Replacements in a minibinder against RecX

The target is the regulatory protein RecX from Candidatus Gottesmanbacteria, or possibly one domain of it.

Target sequence: MEEEEYQKLKKYALKLLSFRPRTKKEISERLRQYCNKKNISLKIADQVINYLIEKSFINDEDFTKWWIDQRHSFRPKGISVIKKELLNKGVEREVIEKELSAYKENPKSEYDLALKLIEKKINVRMKLSTRDKRIKISNLLARRGFSWDIIYQVIDTFLKKSYNSKDRMN

Starting minibinder: QESEEESEREELERLKEELREMAEELLRELEEGRGGGNNEIRFIYKKILAVLEMIDELDPEEVKRFIKRLREAMRRFQ

Co-folded model of the target and the binder:
């Protein structure tokens, strides 16, 4: 019966959301997979998705805010990688750009994250030439999605610290 | 058997009340603006609401495990 199938699918969706935040695309894909496996009409999946949106159990703006915080707090990433990850999760470009706008207005916080990452990963006294340190820093930060402007600023700061160490010049 | 079902019902009602208390605490934190609108707190609150929406179809052990995970997540804010 459609009512029984609807309640079953709604419970499945709510259970998924009880574990972690998910995007509309992510829930839709999981519900469609469940429906195909259980021979439930995809029309019922649409009904459950609409319910979840109406009750604010899924909201891609809220997901985007949460995702950005996670990527800054746990594993720092630059804007380029964060944007790519959110696009892959099905968040619309307009939503992504809206939530990243405050971050773009204050680039100092992205610089601070990148500098902390380099200070943790690369020792100023490491046995590498200045050129090799520059290459290592550039590659690490570029892989993490930091902008070229941020990369240059971090390199300048980091090598200034290395230059000012007591083993410099001699 | 009837005693088991009644005991399970009483346990579930107790767990519902615990979840409601947790939700009220989180809502107060969100309204006070502590932590500048903490997005993690908002999602923990939404998780509680999701469980409450389906709770009558869960067994008490599932709900206990969920509460344990929520309390662990809430400790990370403090």
């Amino acid at each position: 019966m459609e009512e029984e199938e609807y309640q079953k699918l709604k419970k499945y969706a709510l259970k998924l959301l009880s574990f972690r935040p998910r995007t509309k695309k992510e829930i839709s894909e999981r519900l469609r997979q469940y429906c195909n496996k259980k021979n439930i009409s995809l029309k019922i999946a649409d009904q459950v998705i609409n319910y979840l949106i109406e009750k604010s159990f899924i909201n891609d703006e809220d997901f985007t805010k949460w995702w950005i915080d996670q990527r800054h707090s746990f594993r720092p990433k630059g804007i380029s990688v964060i944007k790519k990850e959110l696009l892959n999760k099905g968040v619309e470009r307009e939503v992504i750009e809206k939530e990243l706008s405050a971050y773009k207005e204050n680039p100092k916080s992205e610089y601070d994250l990148a500098l902390k990452l380099i200070e943790k990963k690369i020792n100023v006294r490491m046995k590498l030439s200045t050129r090799d340190k520059r290459i290592k820093i550039s590659n690490l930060l570029a892989r993490r999605g930091f902008s070229w402007d941020i990369i240059y600023q971090v390199i300048d700061t980091f090598l200034k610290k290395s230059y000012n160490s007591k083993d410099r010049m001699n | 058997q009837e005693s088991e079902e009644e005991s399970e019902r009483e346990e579930l009602e107790r767990l519902k009340e615990e979840l409601r208390e947790m939700a009220e605490e989180l809502l107060r934190e969100l309204e006070e603006g502590r932590g500048g609108g903490n997005n993690e707190i908002r999602f923990i609150y939404k998780k509680i609401l999701a469980v409450l929406e389906m709770i009558d179809e869960l067994d008490p052990e599932e709900v206990k495990r969920f509460i344990k995970r929520l309390r662990e997540a809430m400790r990370r804010f403090q």

All structures and binding outcomes here are computed predictions, not experimental measurements.

Round 1. A first look at E62D predicts much weaker binding than for the starting design. The binder's E62, in helix 3, forms a salt bridge with target K15, whereas with aspartate the complex cannot be placed with confidence. Aspartate keeps the charge but is one methylene shorter, so reach may matter, although an uncertain structure cannot confirm this. The starting design remains the template, the best design so far and the basis for the next round.

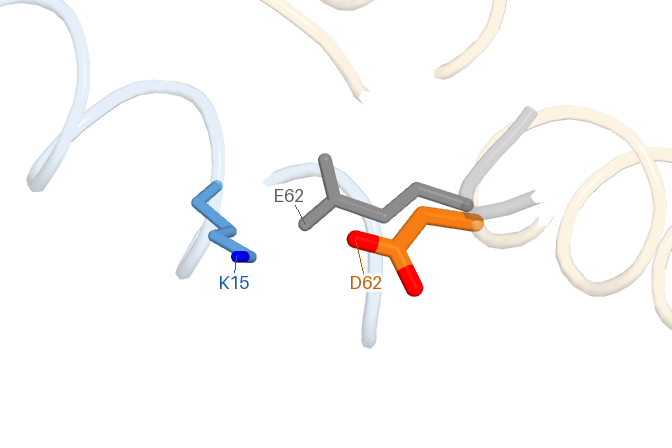
E62D near target K15, with the variant laid onto the earlier design's pose, the old side chain gray, the new one orange and target residues blue. Dashes in these pictures mark polar contacts in a single prediction; some don't hold up in repeat predictions, and the text doesn't count them.

Round 2. If N39P is made, the binder is predicted to bind better. Its N39, in helix 2, lies against target K65 and W66 and hydrogen bonds to D69; proline gives up that bond and rests against the same residues. Elsewhere, binder R42 meets target D62 and binder E57 forms a salt bridge with target K11, while binder K47 loses its hydrogen bond to the backbone of target F19. A compact, nonpolar side chain may suit the surface beside the tryptophan. The N39P variant becomes the template.

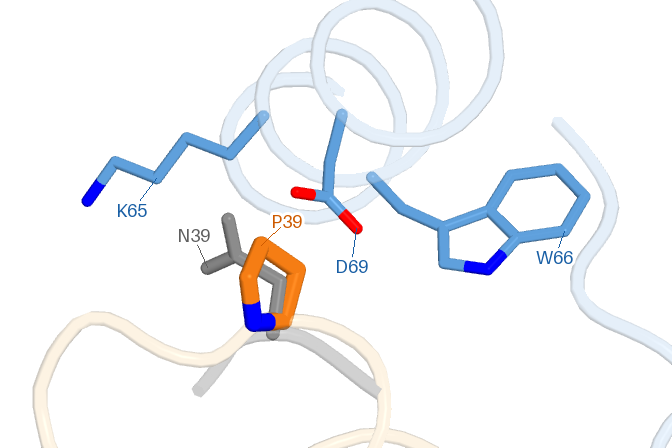
N39P beside target K65, W66 and D69.

Round 3. F43Q is expected to lower affinity sharply. In the template, the ring of F43 in helix 2 sits among target P21, D62, F63 and W66, and the glutamine variant yields no reliable binding arrangement. Losing that nonpolar contact plausibly leaves this design too loosely anchored. The template keeps F43.

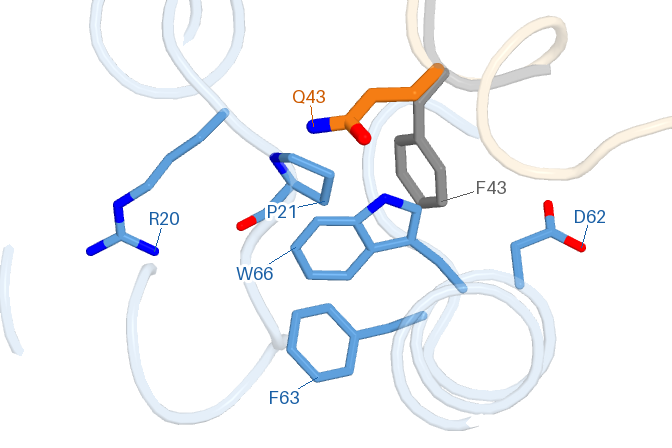
F43Q near target P21, D62, F63 and W66, with the variant laid onto the earlier design's pose.

Round 4. M54A is likely to be highly detrimental to binding relative to the template. The binder's M54, in helix 2, spreads across target K11, L14 and K15, but alanine reaches only L14. The binder shifts: its P39 leaves target K65 and W66 and its R42 leaves D62, while its F66 meets target S18 and its R76 hydrogen bonds to Q70. Methionine appears to seat the helix by covering the leucine and the hydrocarbon stems of the lysines. M54 stays.

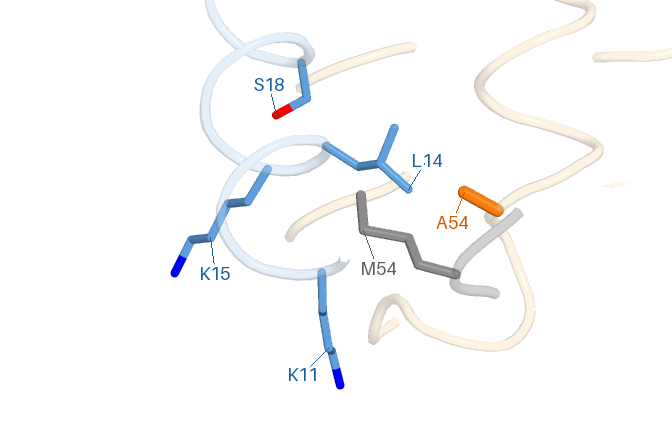
M54A with target K11, L14, K15 and S18.

Round 5. The computed result for K47R is tighter binding. The template's K47, in helix 2, only leans on target S18; arginine lies against both S18 and F19 and hydrogen bonds to the S18 backbone. Its longer reach and flat guanidinium group probably suit a site that offers backbone oxygen beside an aromatic residue. Binder E40 also gains a hydrogen bond to target Q70 and binder F66 meets target S18, while binder E57 trades its salt bridge with target K11 for a backbone hydrogen bond and R42 leaves target D62. The template is now N39P/K47R.

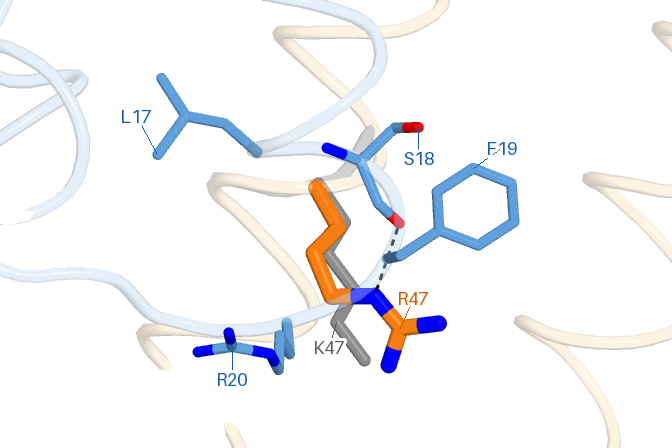
K47R alongside target L17, S18, F19 and R20.

Round 6. The F43Q variant of this template is predicted to bind better. Glutamine gives up the phenylalanine's contact with target F63, still rests on P21 and W66, and hydrogen bonds to the backbone of D62. The same replacement fares very badly in round 3, and the only difference between those templates is K47R. Arginine, one helical turn away, may steady the binder enough for the amide to find its partner. The template becomes N39P/F43Q/K47R.

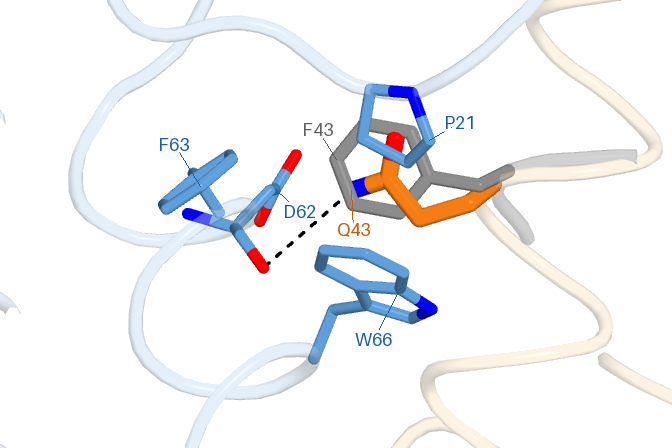
F43Q among target P21, D62, F63 and W66.

Round 7. At a glance, the prediction for V51A is that it hurts binding. Valine and alanine at this helix 2 position both only graze target S18, so direct contact does not explain the loss. Nearby, binder A50 gains contact with target L14 and L17 and binder M54 with K11, but binder E53 loses its salt bridge to target K10 and its contact with F57, and binder E57 loses its backbone hydrogen bond to K11. Valine may support the local packing that positions these neighbors. V51 is retained.

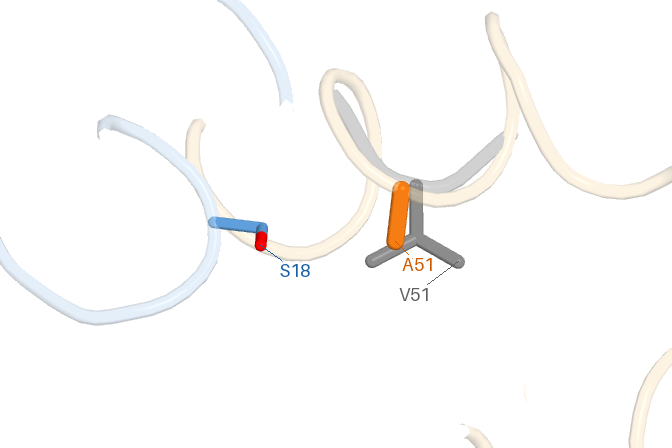
V51A next to target S18.

Round 8. With F77Y, the binder is expected to bind about equally well. Its F77, in helix 3, has no lasting contact with the target, and tyrosine merely brushes target D69 and Q70. Binder M54 picks up target K11 and binder E40 is no longer close to the like charge of target D69, with no clear net benefit. The position seems too peripheral for an added hydroxyl to matter, and the template is unchanged.

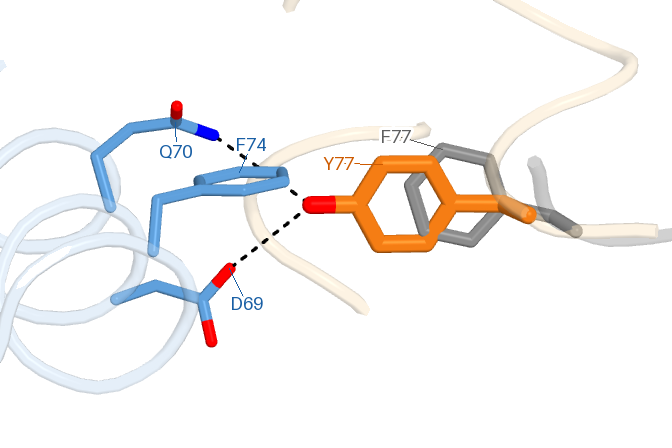
F77Y near target D69, Q70 and F74.

Round 9. M54A in the current template is expected to lower affinity greatly. The binder's methionine covers target L14 and K15, whereas alanine retains only L14, and binder R47 loses its contact with target F19. Agreement with round 4 suggests that the need for a substantial side chain here persists despite the changes at binder positions 43 and 47. M54 is kept.

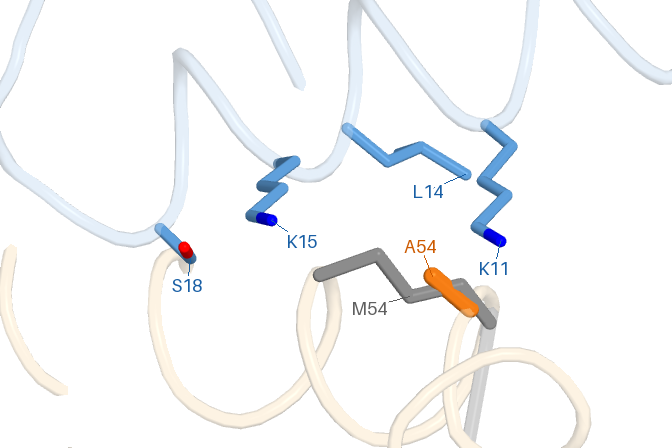
M54A with target K11, L14, K15 and S18.

Round 10. Relative to the template, E62R is predicted to be detrimental to binding. The salt bridge with target K15 gives way to a close approach of positive charges, which presumably repel. Along helix 2, binder A50 also loses target S18, E53 loses target F57, and E57 loses its backbone hydrogen bond to target K11. The binder keeps E62.

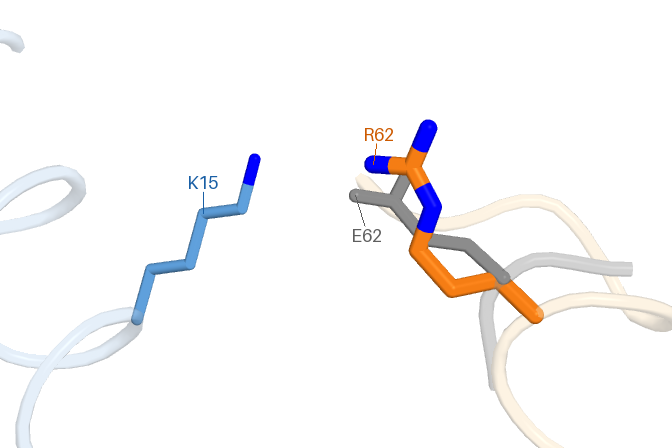
E62R facing target K15.

Round 11. Computed binding is essentially unaltered by P39A. Alanine keeps the proline's contacts with target K65 and W66 but not D69; binder M54 gains target K11, and binder E40 is relieved of its closeness to target D69. The proline ring thus appears dispensable, and the gain in round 2 may owe more to exchanging asparagine for a small nonpolar residue. The template retains P39.

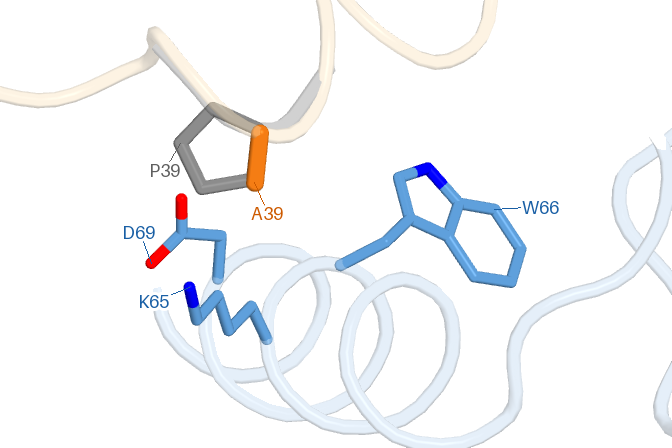
P39A beside target K65, W66 and D69.

Round 12. The V51N variant probably binds far worse, according to the prediction. Asparagine, like valine, makes only glancing contact with target S18, and the losses appear elsewhere. Binder Q43 loses its hydrogen bond to the target D62 backbone, binder E57 its backbone bond to target K11, and binder F66 its contact with target F19. Together with round 7, this suggests that valine's nonpolar bulk supports the binder's own structure, and that a polar residue with low helix propensity disturbs it more than a small one. V51 stays.

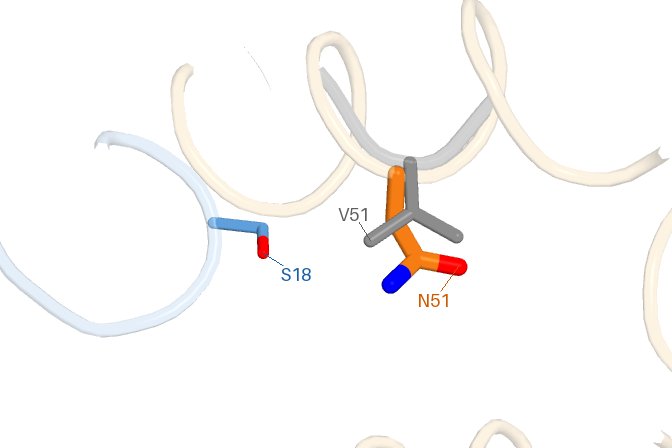
V51N next to target S18.

Round 13. On a quick reading of the prediction, E62S weakens binding. Serine is short and uncharged and scarcely reaches target K15, so the salt bridge disappears; binder R47 also leaves target F19. With rounds 1 and 10, this points to a need for both the charge and the length of glutamate, though the contacts do not explain why aspartate, on an earlier template, costs more than serine or arginine. E62 is retained.

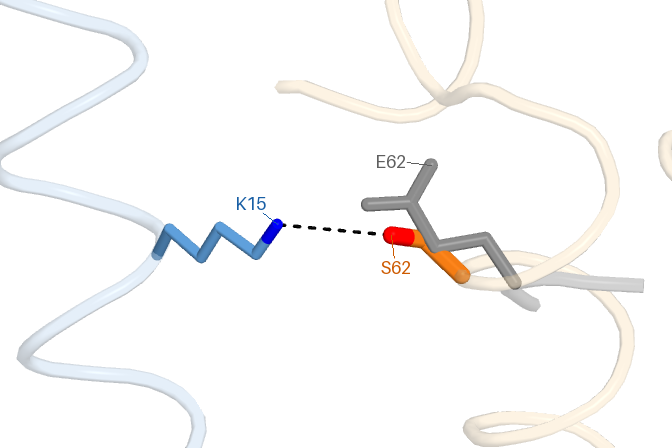
E62S facing target K15.

Round 14. If Q43L is made, the binder is expected to bind much worse. Leucine lies against target P21, D62 and W66 but cannot supply glutamine's hydrogen bond to the D62 backbone. Although binder K46 gains contact with target S56, binder E40 loses its hydrogen bond to target W66, R47 leaves target F19, and A50 leaves target S18. Nonpolar contact alone seems a poor substitute for the amide in this setting. The template keeps Q43.

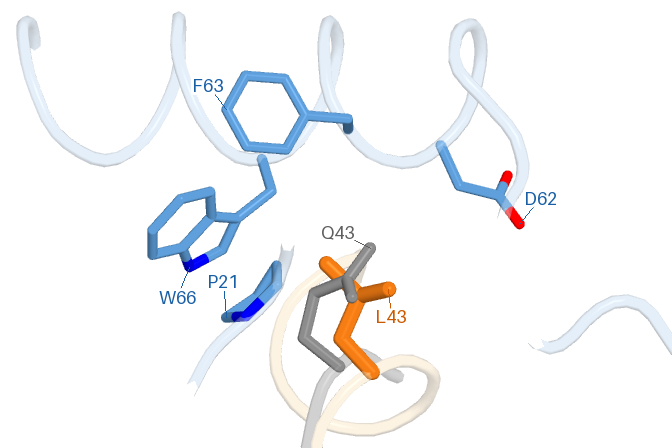
Q43L among target P21, D62, F63 and W66.

Round 15. Q43W is expected to lower affinity. Tryptophan spreads over target F19, R20, P21 and W66, but the hydrogen bond to the D62 backbone is lost, as is the contact of binder R47 with target F19. The large ring may compete with arginine for that residue, while its broader contact may explain why it costs less than leucine. Q43 stays.

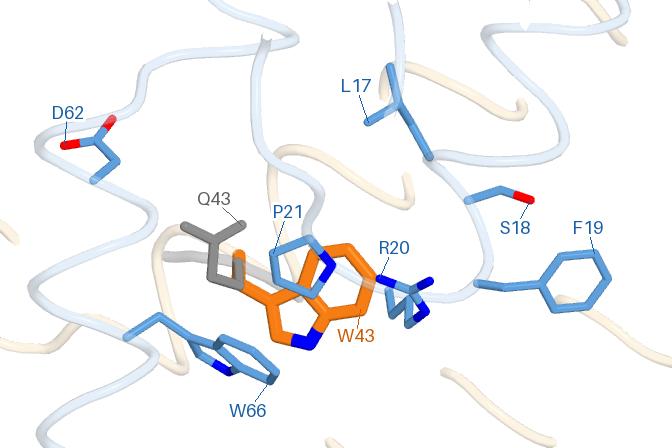
Q43W with target F19, R20, P21, D62 and W66.

The best design overall is N39P/F43Q/K47R, which has a confidently modelled interface and is predicted to bind far better than the starting design.

Final minibinder: QESEEESEREELERLKEELREMAEELLRELEEGRGGGNPEIRQIYKRILAVLEMIDELDPEEVKRFIKRLREAMRRFQ

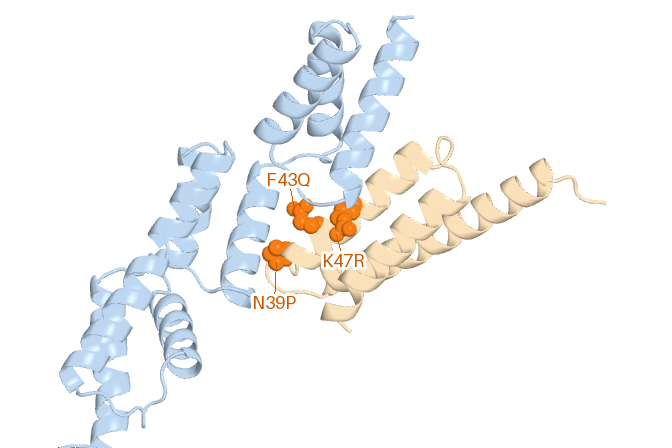
The whole final complex, with the target pale blue, the binder pale orange and the side chains that differ from the start as orange spheres.

Against RecX, the predictions favor an interface carried by the binder's helix 2 and supported by helix 3. Position 39 suits a small nonpolar residue, proline or alanine, against target K65 and W66. Position 47 favors arginine, which engages the backbone and surface of target S18 and F19. With that arginine present, position 43 favors glutamine, resting on target P21 and W66 while hydrogen bonding to the D62 backbone. Position 54 calls for a long nonpolar side chain such as methionine over target L14 and K15, and position 62 for glutamate opposite K15. Valine is preferred at position 51 despite its slight target contact, while position 77 accepts phenylalanine or tyrosine.

The final model also shows salt bridges from binder K46 to target D62 and from binder E53 to target K10, with binder F66 and R69 against target F19, although no replacement tests these positions. The predictions argue against alanine at binder position 54, a shorter or positively charged residue at 62, alanine or asparagine at 51, and leucine or tryptophan in place of Q43. They also warn against introducing Q43 while position 47 is still lysine.